Scientist: The target is a DUF3830 domain-containing protein: MTRFITVKEEKSALTARFQLLDKEAPRHAEMLWRIAQQGGDHGAIHAMWTGPEISCPVVGDSLPQGAVLDLPPENATSFPDMGEIATVFAPKGTWKGAPDADFFDIGIFYGPGGRMLMPMGWIMGSVCARVVPEDLAALREGCGAIRRNGSCRLTFEATSRN

The starting binder is a nanobody: EVQLVESGGGLVQPGGSLTLSCAASGSTDDIYAMAWYRQAPGKKRELVAEITDEGRTNYMDSVKGRFTISRDNAKNSVYLQMNSLRAEDTAVYYCAAADRKSYFFARYHWGQGTLVTVSS

Computed backbone of the complex, before any changes:
């Protein structure tokens, strides 16, 4: 069974399918899947430091109830590539100024040169999903429109295929 | 506590090939990726290629199709096969290893560098 997440944003008309990397990043892929099953929309911004990334943090009580919050890096990199979702789990208190809550950032990389060097240091992204090849152009175009807007609301739809 | 030893640098003509090697020793259990960086005179150090424990690779655009990064996890070693070398590939090449400092932060370890000179 292959699992997919469709990322959507209404204003930009973004719709792009990502295959979950259940073998390579099972815990991070499962969290992303459960967030998608939960429904609703999530605030996101174009990243300030990491390059061509739409960053969608899911914080505290917005995380799926009963979710396993032992999410060490899986399939980790500091250099996500175009078409990858790299997720970051940070337990509360991970750095000075962090939210007073656990958080799970969904990083959608839509161009070359992703580099996870933040003001507080190098961080790791867990590559847990990859855009289906046919949707790459739509991803780039939609995220380009989001970049012009600066922020957006994302929805995630969970689907599976035998 | 992580030591990195590079080898394989040297002088080569344009169009030639070299293989760089790097062995990691010490506290290597948390290394999740190894990489090659390079620094040409007067330029910033830049990522050439990265390979993760899971085998995922990433290359800078100018070396794609010419360079291949590979690893031997049993030996904690990484290799860079450099083919079709050009004068602009002349640089000191540094091995790097990244380990998990925490759930969130990475820490980088660096070798001393090995010089590659591509000259006709």
């Amino acid at each position: 069974m292959t699992r997919f997440i469709t990322v959507k944003e209404e204003k930009s008309a973004l719709t792009a399918r990502f295959q979950l990397l259940d073998k390579e990043a099972p815990r991070h892929a499962e969290m992303l899947w459960r967030i998608a099953q939960q429904g609703g929309d999530h605030g996101a911004i174009h990243a300030m430091w990491t390059g061509p990334e739409i960053s969608c943090p899911v914080v505290g009580d917005s995380l799926p109830q009963g979710a396993v919050l032992d999410l060490p890096p899986e399939n980790a990199t500091s250099f996500p590539d175009m078409g990858e979702i790299a997720t970051v789990f940070a337990p509360k208190g991970t750095w000075k100024g962090a939210p007073d809550a656990d958080f799970f950032d969904i990083g959608i990389f839509y161009g070359p040169g992703g580099r996870m060097l933040m003001p507080m240091g190098w961080i790791m992204g867990s590559v847990c999903a990859r855009v289906v090849p046919e949707d790459l152009a739509a991803l780039r175009e939609g995220c380009g429109a989001i970049r012009r807007n600066g922020s957006c609301r994302l929805t995630f739809e969970a689907t599976s295929r035998n | 506590e992580v030591q990195l030893v590079e080898s394989g640098g040297g002088l080569v003509q344009p169009g030639g090939s070299l293989t760089l090697s790097c062995a990691a020793s010490g506290s290597t259990d948390d290394i999740y990726a190894m990489a090659w960086y390079r620094q040409a005179p007067g330029k910033k150090r830049e990522l050439v290629a990265e390979i993760t424990d899971e085998g995922r690779t990433n290359y800078m655009d100018s070396v794609k199709g010419r360079f291949t990064i590979s690893r031997d996890n049993a030996k904690n070693s990484v290799y860079l096969q450099m083919n079709s070398l050009r004068a602009e590939d002349t640089a000191v090449y540094y091995c790097a290893a990244a380990d998990r400092k925490s759930y969130f932060f990475a820490r980088y370890h660096w070798g001393q560098g090995t010089l590659v000179t591509v000259s006709s």

Where does it sit?

Colleague: Mainly over two target loops, one around N75 to F79 and the other from M120 to M124, and against neighboring strands. Numbering is sequential along each chain, with no antibody scheme. The structures and binding effects, however plausible, are all computed rather than measured.

Scientist: Is R to F at position 56 of the binder likely to strengthen binding?

Colleague: No, it probably weakens it greatly. R56, in CDR2, forms a salt bridge with target E84 and hydrogen bonds with target T77 and the F79 backbone. Phenylalanine can do none of this, which may be why the mutant has no reliable bound structure. The starting binder remains the template, the design that changes are made on.

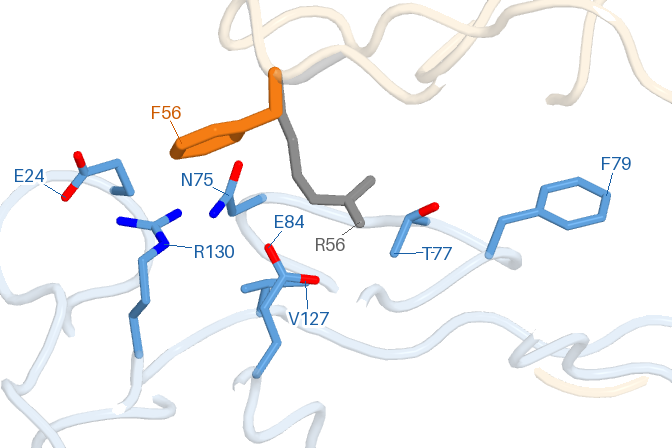
R to F at position 56, overlaid on the template's pose, with the old side chain gray, the new one orange, and target residues including T77, F79 and E84 blue. Throughout, dashed lines are the polar contacts of just the one model drawn; the description keeps to bonds found in a majority of the models.

Scientist: What's the verdict on T to N at position 52?

Colleague: Favorable: stronger predicted binding. In CDR2, threonine only grazes target N75 and A76. Asparagine rests against both and hydrogen bonds to N75 and the A76 backbone, so its longer reach seems to suit this loop. Some contacts elsewhere are lost, including binder R56's hydrogen bond to target T77, but N52 joins the template.

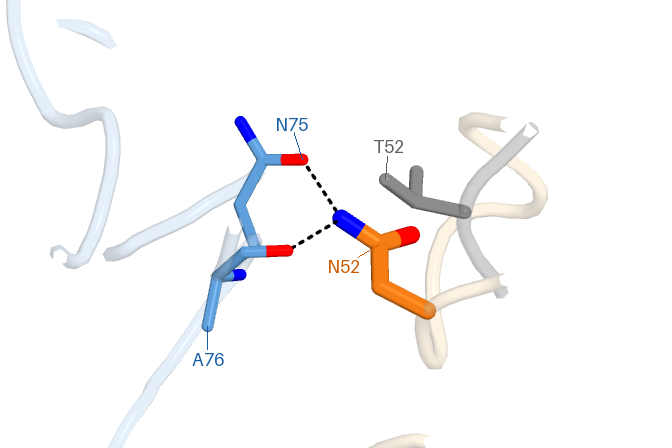
T to N at position 52, beside target N75 and A76.

Scientist: Would a mutant with D to T at position 53, R to V at 56, Y to M at 103 and F to M at 105 be preferred over the template?

Colleague: No, the template is predicted to bind far better, and the mutant cannot be placed with confidence. It gives up R56's salt bridges to target D81 and E84, along with CDR3 rings that lie against target F89, P91, W95 and M120. Binder D53 has little contact to lose. Removing the arginine is a plausible cause, though this mutant doesn't isolate it.

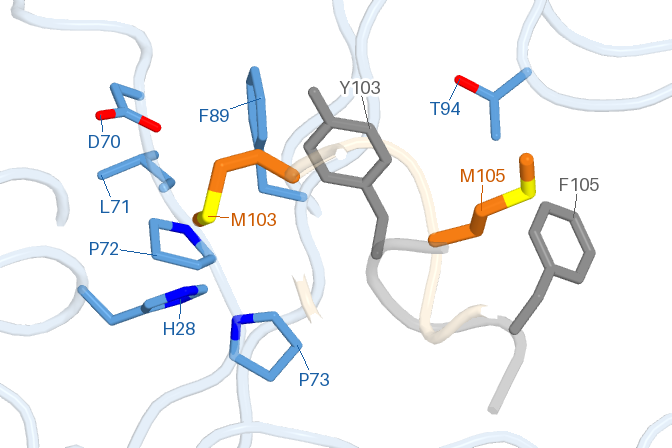
Y to M at position 103 and F to M at 105, overlaid on the template's pose near target L71, P72, F89 and T94.

Scientist: Is N to D at position 52 likely to help?

Colleague: No, it probably hurts badly, and no convincing complex emerges. Aspartate has nearly asparagine's shape, but it is charged and its side chain cannot donate a hydrogen bond. That suggests target N75 and the A76 backbone suit a neutral donor here.

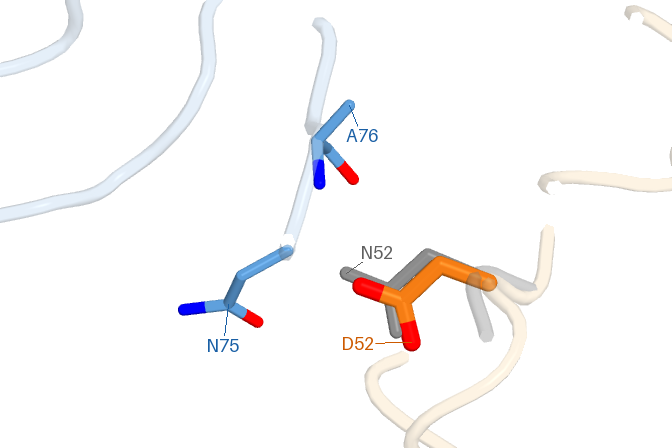
N to D at position 52, overlaid on the template's pose beside target N75 and A76.

Scientist: What's the verdict on N to H at position 52 with R to Y at 100?

Colleague: Unfavorable: much weaker predicted binding, with no dependable placement on the target. Histidine can donate a hydrogen bond, but its ring may not fit where the amide does. CDR3's R100, which touches target P72, changes too, so the blame can't be assigned.

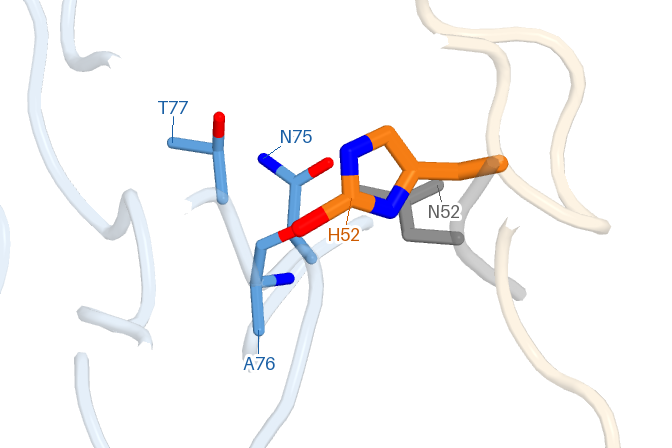
N to H at position 52, with target N75, A76 and T77.

Scientist: Would F to W at position 105 with Y to H at 108 beat the template?

Colleague: Yes, it is predicted to bind better, and both CDR3 changes are kept. F105 lies against target W95 and M120, and the larger tryptophan holds those contacts while reaching T94. Binder Y108 only brushes target M124, and histidine makes no lasting contact. Fuller coverage of a largely hydrophobic patch could explain the gain, but neither change is tested alone.

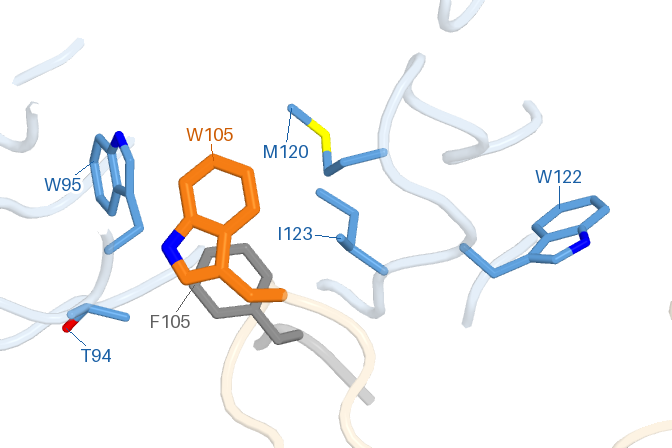
F to W at position 105, among target T94, W95, M120, W122 and I123.

Scientist: Is D to S at position 99 likely to strengthen binding?

Colleague: No, it probably weakens it a great deal. Neither side chain has a stable contact with the target, so direct contacts don't explain it. Nearby, binder R100, Y103 and A106 lose contact with target P72, P91 and W122 respectively, while other contacts form. D99 may help hold CDR3 in shape.

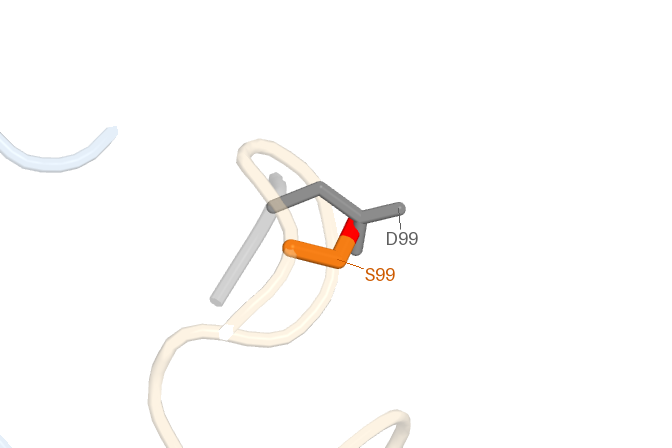
D to S at position 99, with no target residue close enough to draw.

Scientist: And the verdict on F to P at position 104?

Colleague: Unfavorable: binding is expected to weaken. F104, in CDR3, nestles among target V88, A90, T94, W95 and I123. Of those, the small proline ring keeps only V88. It makes a backbone hydrogen bond to target M124, but that apparently doesn't repay the lost packing in this template.

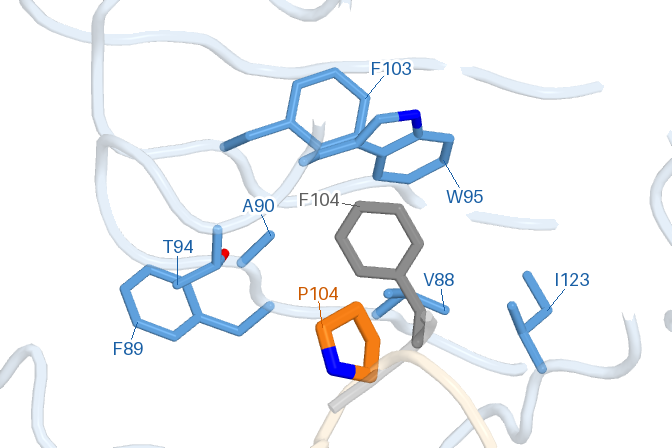
F to P at position 104, with target V88, A90, T94, W95 and I123.

Scientist: Would E to G at position 54, together with D to S at 99, be preferred?

Colleague: No, the template is predicted to bind better. Glycine removes the CDR2 side chain that leans on target N75, and position 99 still makes no steady contact. The setback is smaller than with the serine alone, so glycine may soften it, though the contacts don't show how.

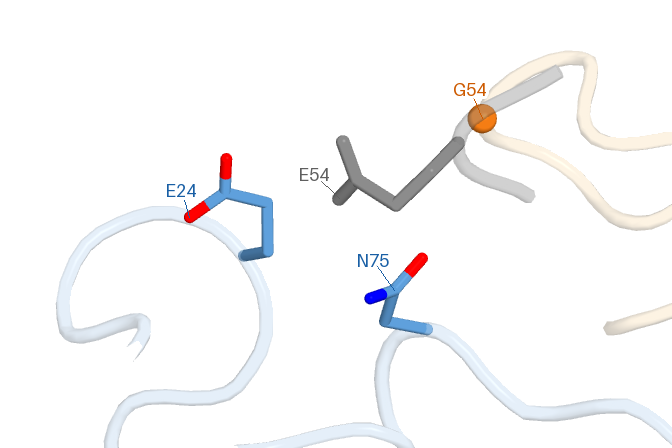
E to G at position 54, near target E24 and N75.

Scientist: Take D to R at position 53, E to D at 54, R to M at 100 and Y to A at 103. Is binding likely to improve?

Colleague: No, it probably falls sharply. Binder D54 gains a hydrogen bond to the target's N75 backbone, and the methionine trades target P72 for P73 and M124. However, R53 finds no steady partner, and alanine loses the tyrosine's contact with target P91, only skimming P73. The missing ring or the charge reversal at 53 may outweigh the new contacts.

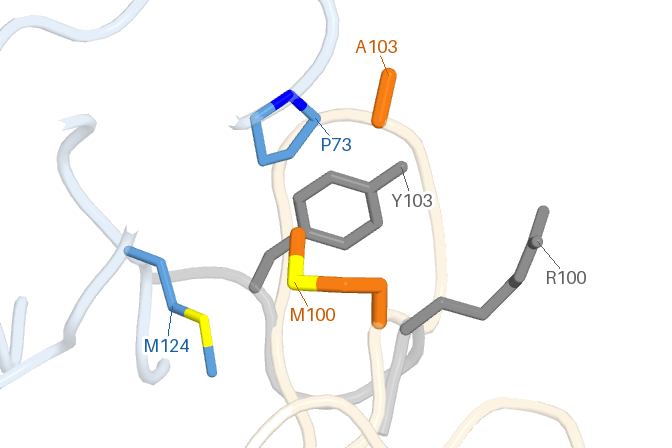
R to M at position 100 and Y to A at 103, near target P73 and M124, with the template overlaid on the mutant's pose.

Scientist: What's the verdict on Y to L at position 32, N to F at 52, N to L at 58 and Y to W at 103?

Colleague: Unfavorable: far weaker predicted binding, and no trustworthy bound arrangement. In CDR2, hydrophobic side chains replace N52 and N58, which hydrogen bond to the target loop from N75 to T77. The tyrosines lying against target P73 and P91 change as well. Given the aspartate result, losing N52 is a reasonable suspect.

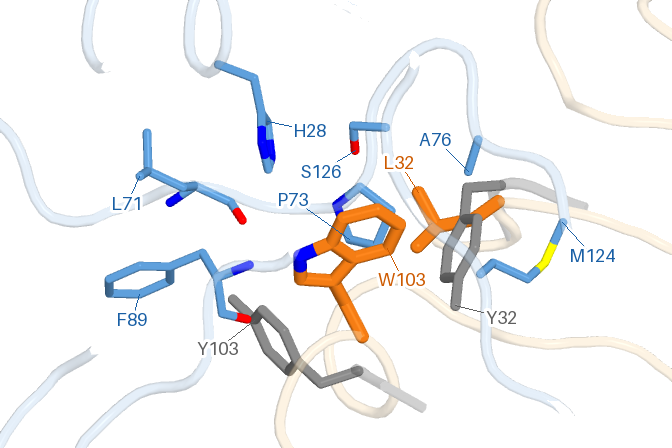
Y to W at position 103 and Y to L at 32, overlaid on the template's pose near target P73, A76, F89 and M124.

Scientist: Would Y to L at position 32, A to I at 33, N to Y at 58 and F to P at 104 be preferred over the template?

Colleague: Yes, this mutant is predicted to bind better, and it becomes the template. In CDR1, L32 keeps target P73 and M124 but releases A76, while I33 meets target A76 and T77 in place of alanine's M124. Binder Y58 gives up a hydrogen bond to target T77, stays against F79 and adds D81. P104 touches target T94 and W95, less than phenylalanine does, and bonds backbone to backbone with M124. Since proline alone is a setback, the other changes presumably offset or accommodate it.

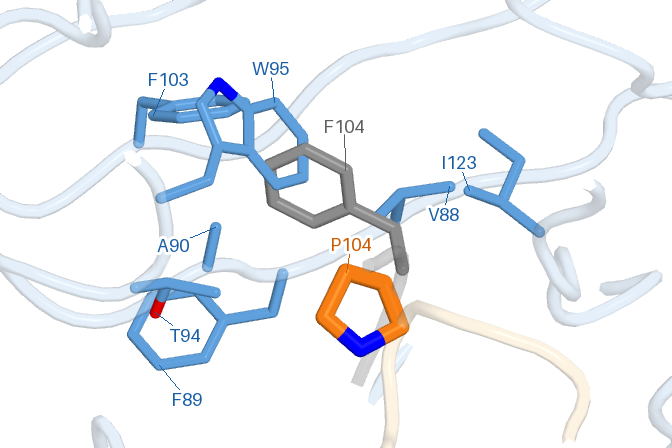
F to P at position 104, shown with target V88, A90, T94, W95 and I123.

Scientist: Is L to I at position 32 with N to Q at 52 likely to strengthen binding?

Colleague: No, it probably weakens it severely. Isoleucine keeps target M124 but loses P73. Glutamine still hydrogen bonds to target N75, but no longer to the A76 backbone. Both changes preserve the chemistry, which suggests that branching or length matters at one position or both.

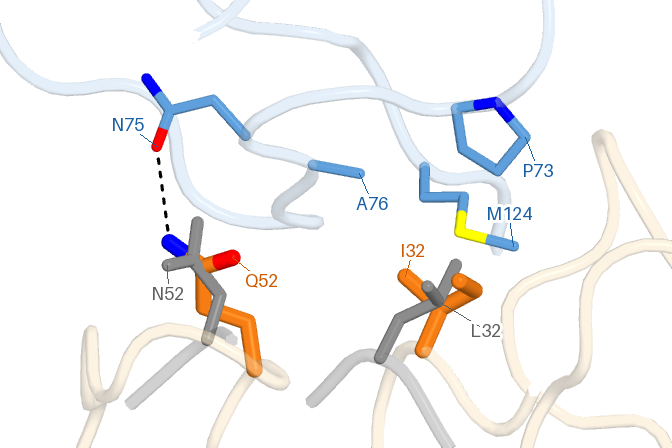
L to I at position 32 and N to Q at 52, with target P73, N75, A76 and M124.

Scientist: What's the verdict on A to L at position 98?

Colleague: Indifferent: no real change in predicted binding, so the template keeps alanine. This CDR3 residue has no lasting target contact, whereas leucine reaches target M124. Other binder residues already touch that methionine, so there may be little left to gain.

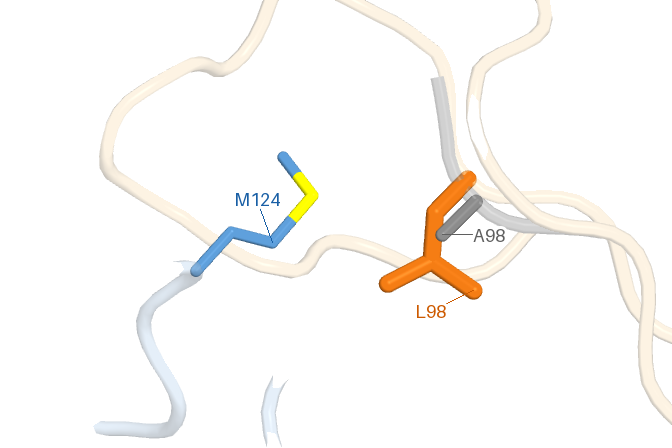
A to L at position 98, beside target M124.

Scientist: Would I to M at position 33 be preferred?

Colleague: No, the template is expected to bind better. Methionine keeps target A76 and T77 and adds M124, but binder R56 loses its hydrogen bond to target T77 and its contact with V127. The longer, more flexible side chain may disturb the fit nearby.

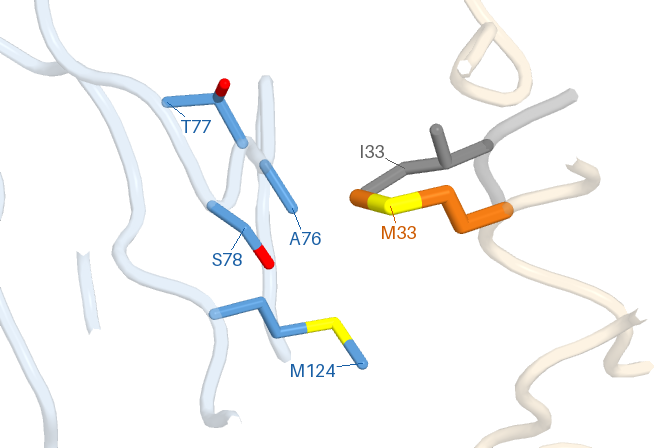
I to M at position 33, with target A76, T77, S78 and M124.

Scientist: Which design comes out best overall?

Colleague: The template carrying L32, I33, N52, Y58, P104, W105 and H108. Its interface is modelled with confidence, and it is predicted to bind far better than the starting nanobody: EVQLVESGGGLVQPGGSLTLSCAASGSTDDILIMAWYRQAPGKKRELVAEINDEGRTYYMDSVKGRFTISRDNAKNSVYLQMNSLRAEDTAVYYCAAADRKSYPWARHHWGQGTLVTVSS

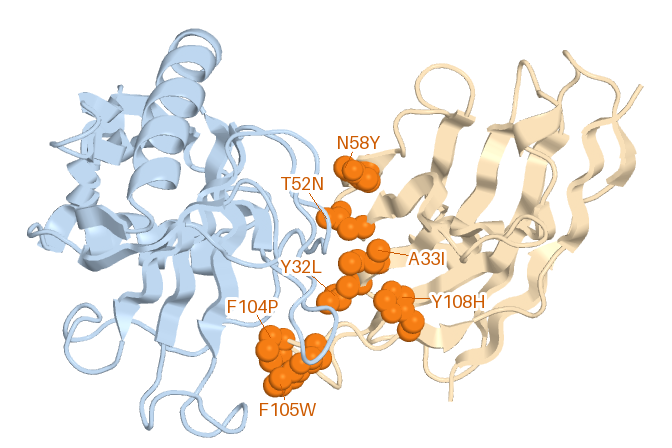
The whole final complex, with the target pale blue, the binder pale orange, and side chains that differ from the start as orange spheres.

Scientist: So what does this target want from a binder?

Colleague: The predictions favor precise polar contacts from CDR2: asparagine at 52 for target N75 and the A76 backbone, and arginine at 56 for target D81 and E84. Around these they favor nonpolar packing, with leucine at 32 on target P73 and M124, isoleucine at 33 on A76 and T77, tyrosine at 58 on F79, and tryptophan at 105 on W95 and M120, though each arrives alongside other changes. Binder positions 104 and 106 add backbone hydrogen bonds to target M124 and W122.

The predictions argue against replacing N52 or R56, putting serine at 99 or methionine at 33, and introducing proline at 104 on its own. Y103 seems worth keeping, though it is only ever replaced in combination. Extra contact with target M124 brings no predicted gain by itself.